# A nanobody against a ribonuclease P protein

A phenylalanine on a helix, flanked by charged side chains, is the landmark of this site on the ribonuclease P protein component of a Syntrophomonadaceae bacterium. The effects described here come from structure prediction, so both poses and outcomes are computed and may differ from real binding.

Target: MLFQTIQKKKDFNFVYKKGRKQVGKLMVIYAVKNGLDNNRYGIIASKKVGNAVIRNRAKRRLRAFICRNEGVIKNGFDVIIIARANIITGPFKEIENEGLGLMKRVGL

Starting nanobody: QVQLQESGGGLVQPGGSLRLSCAASGSTFSDLHMGWYRQAPGKQRELVAAITVTGSTNYADSVKGRFTISRDNAKNTVYLQMNSLKPEDTAVYYCTALHFPTGRRYWGQGTQVTVSS

Folding the sequences together gives this model.
């Protein structure tokens, strides 16, 4: 299942500047209302997470989190999710538990 | 409170064009994501087009390629250019604004668009 993505630098900057932020052990989430009928996601894994293989794994786990839980996440938000290094090694259920909690705290 | 005033509706033949305008007042326009919804008799109100404060757009599948949303921040106005109009586009068109700092949504009174021979 594919979700829409934030593609333009100005839209990333808008979320960082105007959105609400929540920090977890496994990820950081920013979110702001976008005025559209759907969510748009930016998934980021920096070199702090690891090499290219590790960063791709982090992004894949975050994409899976979004796809599996889209039914309980509110629509109409631009959302940036930034992987933290700890996301690589834990059980997927831990990602879901933290991710849904952070989502609720930013207003999703 | 945000106030929205639509204009530009009317009767047009199939294949014709109309341009809807919506002037916004009562809040800083750069805080408003803007959009258009429509409602035909007996149907639910549906999104037609939306434009964010940064200029990103979204369209209903039924209007892609035919309708274009734009905004003029100097005039506090959003536009909907409607080309290649079809009878199924007949509806009341509502301007909407989402004030993103508060999350409050505002609606205009609506303007009728009728596409008929």
């Amino acid at each position: 299942m594919l979700f829409q993505t934030i593609q333009k630098k100005k839209d990333f900057n808008f979320v960082y500047k105007k959105g609400r932020k929540q920090v977890g052990k496994l990820m950081v989430i920013y979110a702001v209302k976008n005025g559209l009928d759907n969510n748009r996601y930016g998934i980021i894994a920096s070199k702090k997470v690891g090499n290219a293989v590790i960063r791709n794994r982090a992004k894949r786990r975050l994409r899976a989190f979004i796809c599996r839980n889209e039914g309980v996440i509110k629509n109409g938000f631009d959302v940036i999710i930034i992987a933290r290094a700890n996301i690589i090694t834990g059980p997927f259920k831990e990602i879901e538990n933290e991710g849904l909690g952070l989502m609720k705290r930013v207003g999703l | 409170q945000v106030q929205l005033q639509e204009s530009g509706g009317g009767l047009v033949q199939p294949g014709g064009s109309l341009r809807l305008s919506c002037a916004a007042s009562g809040s800083t326009f750069s805080d408003l994501h803007m959009g258009w919804y429509r409602q035909a008799p007996g149907k639910q109100r549906e999104l037609v087009a939306a434009i964010t404060v940064t200029g990103s757009t979204n369209y209903a599948d039924s209007v892609k390629g035919r309708f274009t949303i734009s905004r003029d921040n100097a005039k506090n106005t959003v536009y909907l250019q409607m080309n290649s109009l079809k009878p199924e586009d007949t509806a009341v068109y509502y301007c909407t604004a989402l004030h993103f700092p508060t999350g409050r949504r505002y609606w205009g009174q609506g303007t009728q668009v009728t596409v008929s021979s």

Numbering is sequential along each chain, without an antibody scheme. The target's helical face presents that phenylalanine, F14, alongside K10, D11 and K18. Nearby, K33 sits on a strand leading into the loop N34–G35–L36–D37. All mutations are in the nanobody, and each mutant is built on and compared with the baseline, the best design so far.

## Around F14 and K33

V53I/G103D changes a CDR2 valine resting on target F14 and a CDR3 glycine that grazes target K33. The mutant is a poorer predicted binder. I53 still meets F14 and D103 forms a salt bridge with K33, so the contacts do not explain the loss.

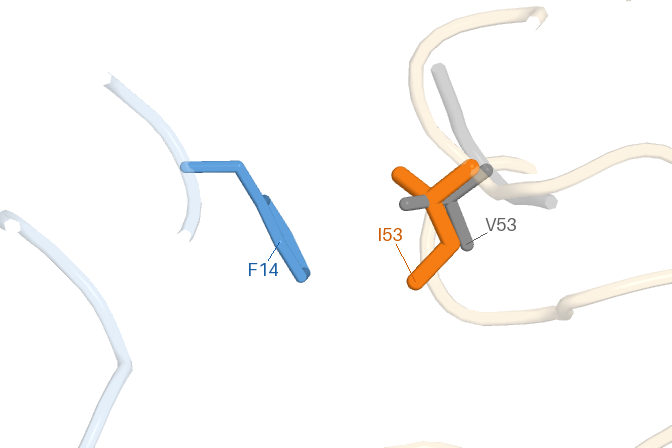
V53I beside target F14, with the old side chain gray, the new one orange and target residues blue. Only one of the repeated predictions is pictured each time, with dashes for its possible hydrogen bonds; the text goes by what most predictions agree on, which may be fewer bonds.

L98E/F100Y alters CDR3, where L98 lies against target K33 and F100 against F14 and K18. The pair is expected to help and becomes the baseline. Y100 keeps the ring's contacts, while E98 adds a salt bridge to K33 and a hydrogen bond to the G35 backbone. Nanobody R105 also bonds to that backbone, and framework L47 leaves target D37. Charge pairing plausibly contributes, though neither mutation is tested alone.

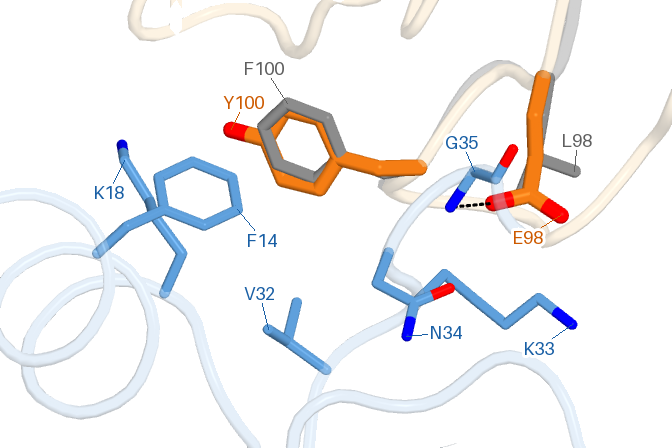
L98E/F100Y with target F14, K18, K33 and G35.

## CDR2 and CDR3 along the helical face

A50M/T54D replaces two CDR2 residues. A50 only brushes target G35 and L36, whereas T54 touches F14 and hydrogen-bonds to D11 and, through the backbone, to K10. Predicted binding is much weaker, with no reliable pose. Aspartate may be repelled by D11, or methionine may crowd the loop.

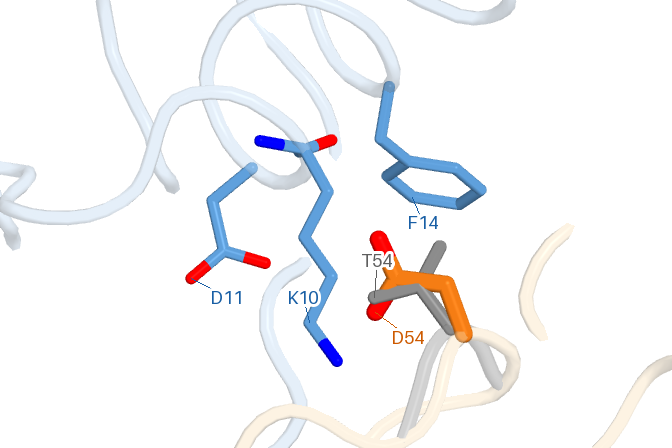
T54D overlaid on the baseline pose, near target K10, D11 and F14.

S56A/Y100E changes the CDR2 serine bonded to target D11 and the tyrosine on F14 and K18. This is expected to hurt badly, and the model cannot place the nanobody with confidence. Alanine lacks the hydroxyl and glutamate lacks the ring, so either loss could be responsible.

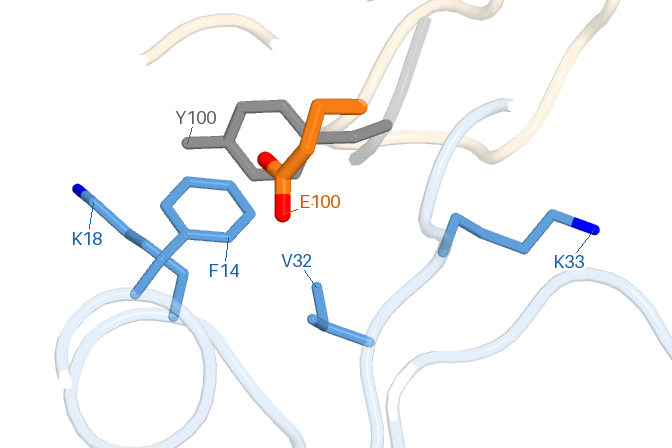
Y100E overlaid on the baseline pose, near target F14 and K18.

V53A/T54D alters neighbours that both touch target F14, with T54 also bonded to K10 and D11. It is a far poorer predicted binder, without a dependable pose. Alanine would cover less of F14, and aspartate again puts a negative charge near D11.

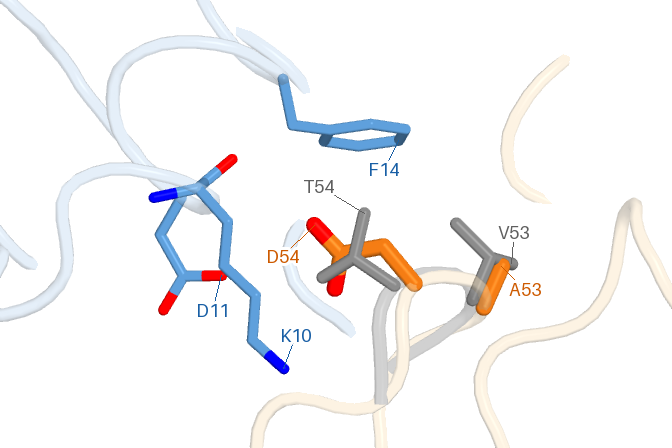
V53A/T54D overlaid on the baseline pose, with target K10, D11 and F14.

In V53T/Y100R, both original residues contact target F14, and Y100 also reaches K18. The mutant is predicted to bind much more weakly, and its placement is uncertain. Both replacements make the surroundings of F14 more polar, and arginine may repel K18.

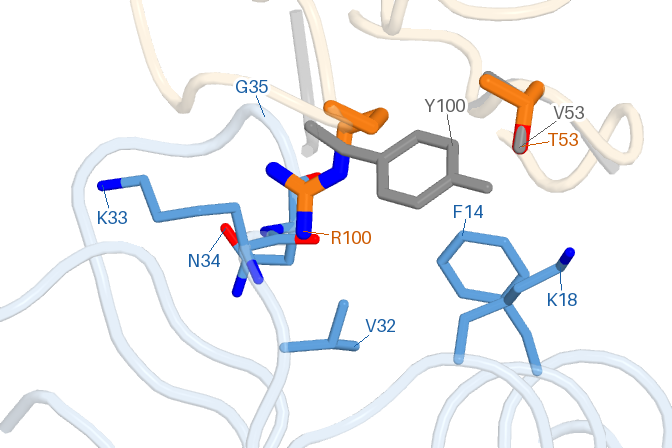
V53T/Y100R overlaid on the baseline pose, with target F14, K18 and K33.

T54Q/R105L exchanges the threonine at target K10, D11 and F14 and the CDR3 arginine bonded to the G35 backbone. The expected harm is large, and no trustworthy pose emerges. Glutamine may be too polar for its reach toward F14, but the leucine could equally be at fault.

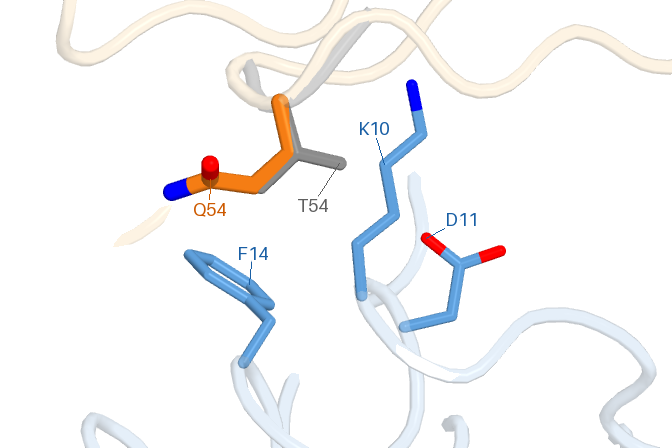
T54Q overlaid on the baseline pose, beside target K10, D11 and F14.

H33Y/V53P changes the valine on target F14 and a CDR1 histidine that touches F14, N34 and G35 and bonds to the K33 backbone. The result is a much poorer predicted binder with an unresolved pose. Tyrosine may be too large for the histidine's space, and proline may distort CDR2.

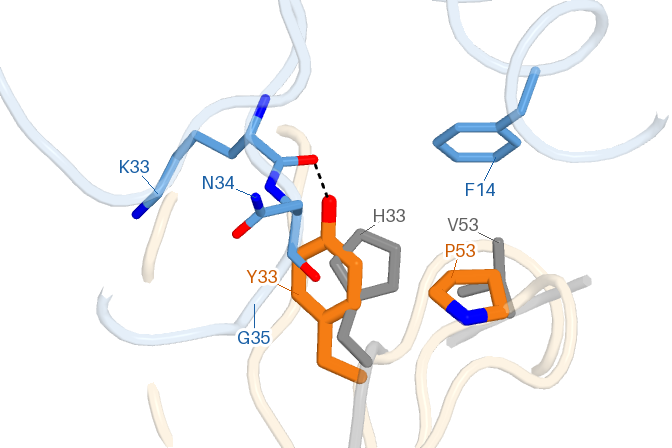
H33Y/V53P with target F14, K33, N34 and G35.

S56G/Y100T returns to the serine bonded to target D11 and the ring on F14 and K18. Binding is predicted to weaken sharply, leaving no credible pose. Glycine cannot supply the side-chain bond, and threonine is probably too short to stand in for the ring.

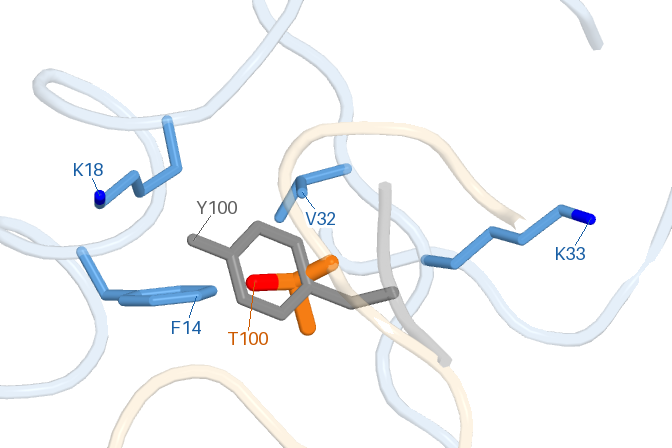
Y100T near target F14 and K18.

## From the helix to the G35 loop

T54M/R105W replaces the threonine that bonds to target K10 and D11 and touches F14, along with the arginine bonded to G35. This mutant is predicted to bind more tightly and is carried forward. M54 keeps only the F14 contact, and W105 rests on G35. Nanobody S56 now touches K10, and T57 makes a backbone hydrogen bond with target K8. Flexible, nonpolar methionine may suit F14 better than aspartate or glutamine, though the credit could be shared with tryptophan.

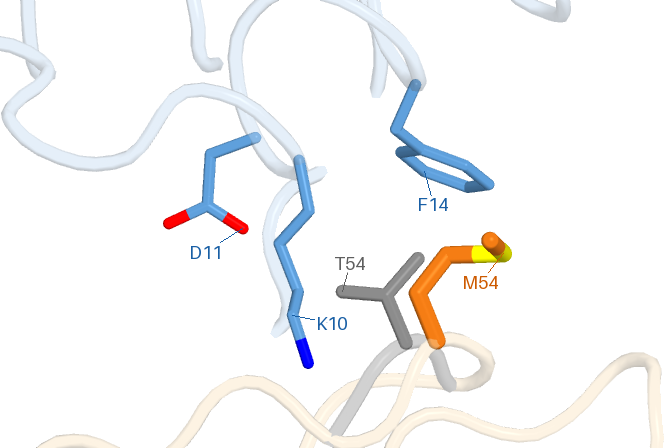
T54M beside target K10, D11 and F14.

L32Y/M54T changes a CDR1 leucine with no consistent target contact and the methionine on target F14. The combination is expected to hurt. Y32 finds no lasting partner, T54 regains its bonds to K10 and D11, and L47 returns to target D37, but the S56–K10 and T57–K8 contacts disappear. This fits a preference for methionine over threonine's hydrogen bonds, although Y32 could act indirectly.

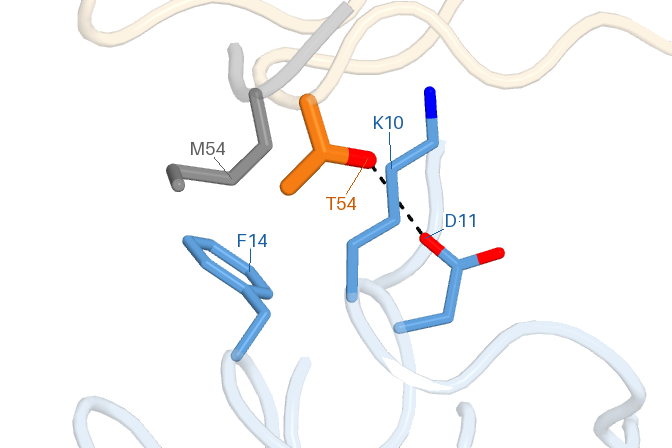
M54T beside target K10, D11 and F14.

S56N/Y100L alters the serine now contacting target K10 and D11 and the tyrosine on F14 and K18. Predicted binding is far weaker, and the model settles on no pose. Nonpolar bulk may not replace a flat ring, or asparagine may be too large beside D11.

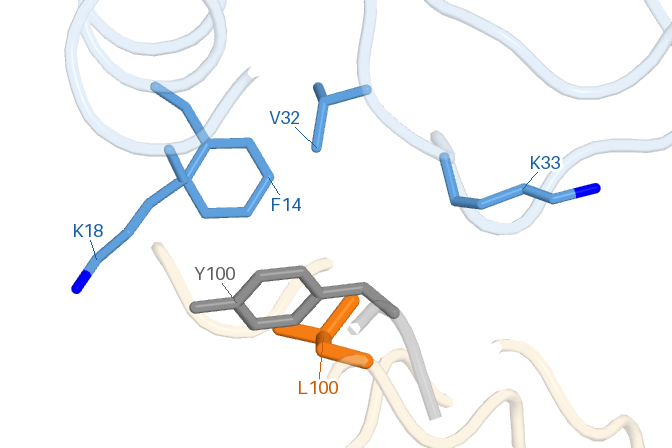
Y100L overlaid on the baseline pose, near target F14 and K18.

E98Q/G103Q changes the glutamate paired with target K33 and bonded to G35, plus the glycine that skims K33. The mutant is a poorer predicted binder. Both glutamines touch K33 and Q98 keeps the G35 bond, but the salt bridge is gone. Framework Y37 gains a hydrogen bond to target D37, while S56–K10 and T57–K8 are lost. The missing charge is a likely cause, though both mutants that replace G103 fall behind.

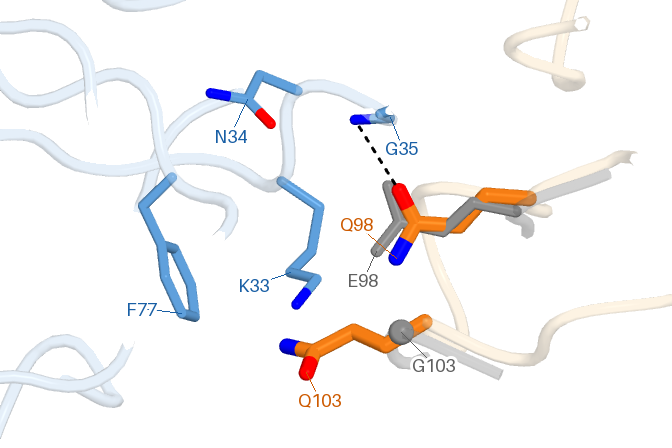
E98Q/G103Q with target K33, N34 and G35.

T52H/W105R replaces a CDR2 threonine that by now scarcely reaches target N34, and the tryptophan lying on G35. It is a better predicted binder and takes over as the baseline. H52 settles against F14 as nanobody H33 loses that contact, and the restored R105 only grazes G35 and L36. Framework Y37 bonds to target D37, and S56–K10 and T57–K8 drop out. A new ring against F14 may explain the gain, but the reversion could also contribute.

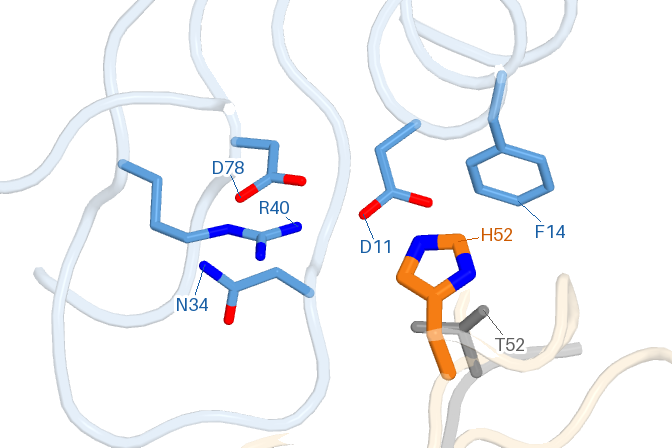
T52H with target D11, F14 and N34.

## Contacts at F14 and L36

V53I/N58G changes the valine on target F14 and the CDR2 asparagine on L36. The pair is expected to hurt severely and yields no reliable pose. Glycine gives up the side chain that meets L36, and isoleucine may fit poorly, having also appeared in an earlier, less favored mutant.

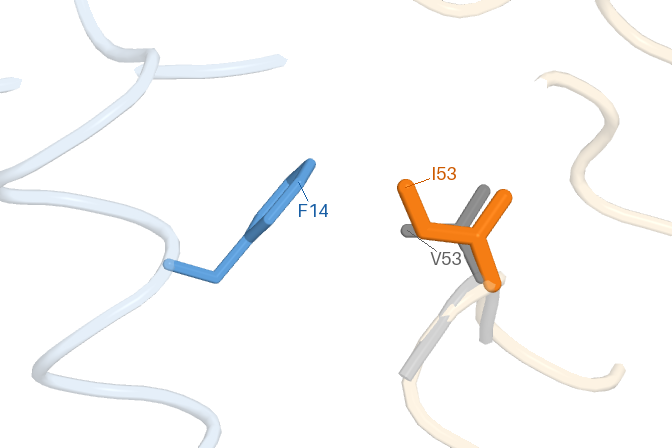
V53I next to target F14.

N58T/Y100R alters the asparagine on target L36 and the tyrosine on F14 and K18. The mutant is predicted to bind far more weakly, with its position in doubt. Arginine again trades a ring for positive charge near K18, and the effect of threonine cannot be separated from this.

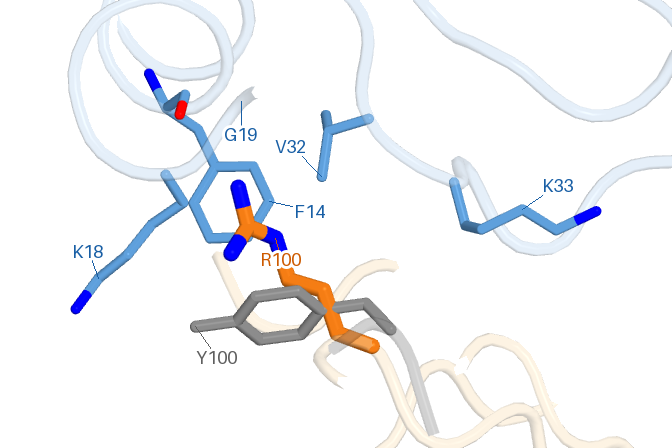
Y100R overlaid on the baseline pose, near target F14 and K18.

V53P/R105K replaces the valine on target F14 and the arginine at the fringe of G35 and L36. It is a much poorer predicted binder, lacking a convincing pose. Lysine preserves the charge at a marginal contact, so proline's constraint on CDR2 is the likelier cause.

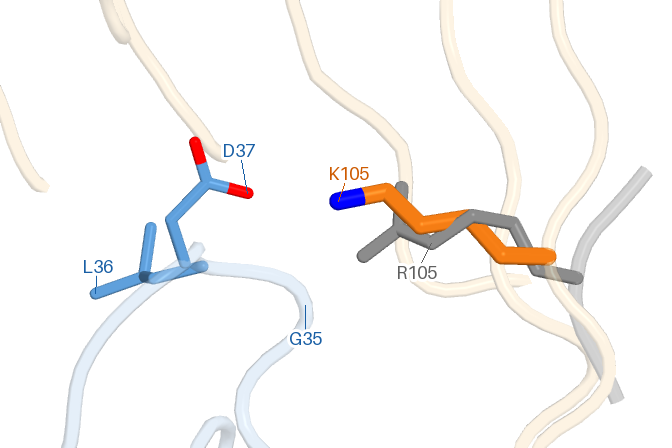
R105K near target G35, L36 and D37.

## What the site asks of a binder

The best design carries T52H/T54M/L98E/F100Y. It has a confidently modelled interface and is a far better predicted binder than the starting nanobody.

Final nanobody: QVQLQESGGGLVQPGGSLRLSCAASGSTFSDLHMGWYRQAPGKQRELVAAIHVMGSTNYADSVKGRFTISRDNAKNTVYLQMNSLKPEDTAVYYCTAEHYPTGRRYWGQGTQVTVSS

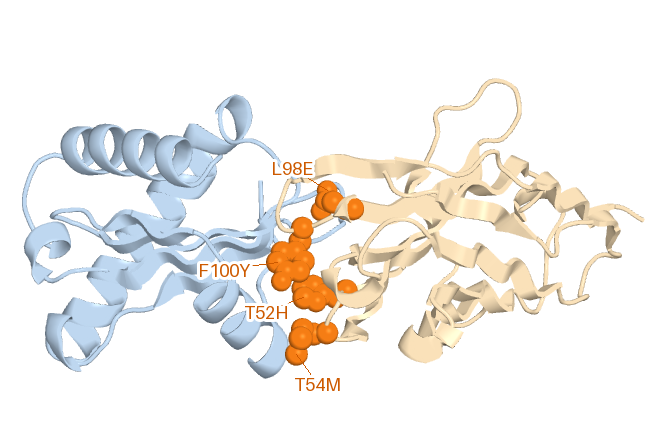
The final complex, with the target pale blue, the nanobody pale orange and side chains that differ from the start as orange spheres.

The predictions favor surrounding target F14 with rings and nonpolar side chains: nanobody H52, V53, M54 and an aromatic residue at 100 that also reaches K18. They favor an acid at 98 to pair with target K33 and bond to the G35 backbone. Around this core, H33 bonds to the target's K33 backbone, the small hydroxyl-bearing S56 to D11, and framework Y37 to target D37, while N58 rests on L36.

The predictions argue against losing the ring at 100, placing aspartate or glutamine at 54, and replacing V53, S56, N58 or G103 with the residues tried. Every mutation comes paired with another, so these preferences are inferences. An added salt bridge or hydrogen bond does not by itself ensure tighter predicted binding.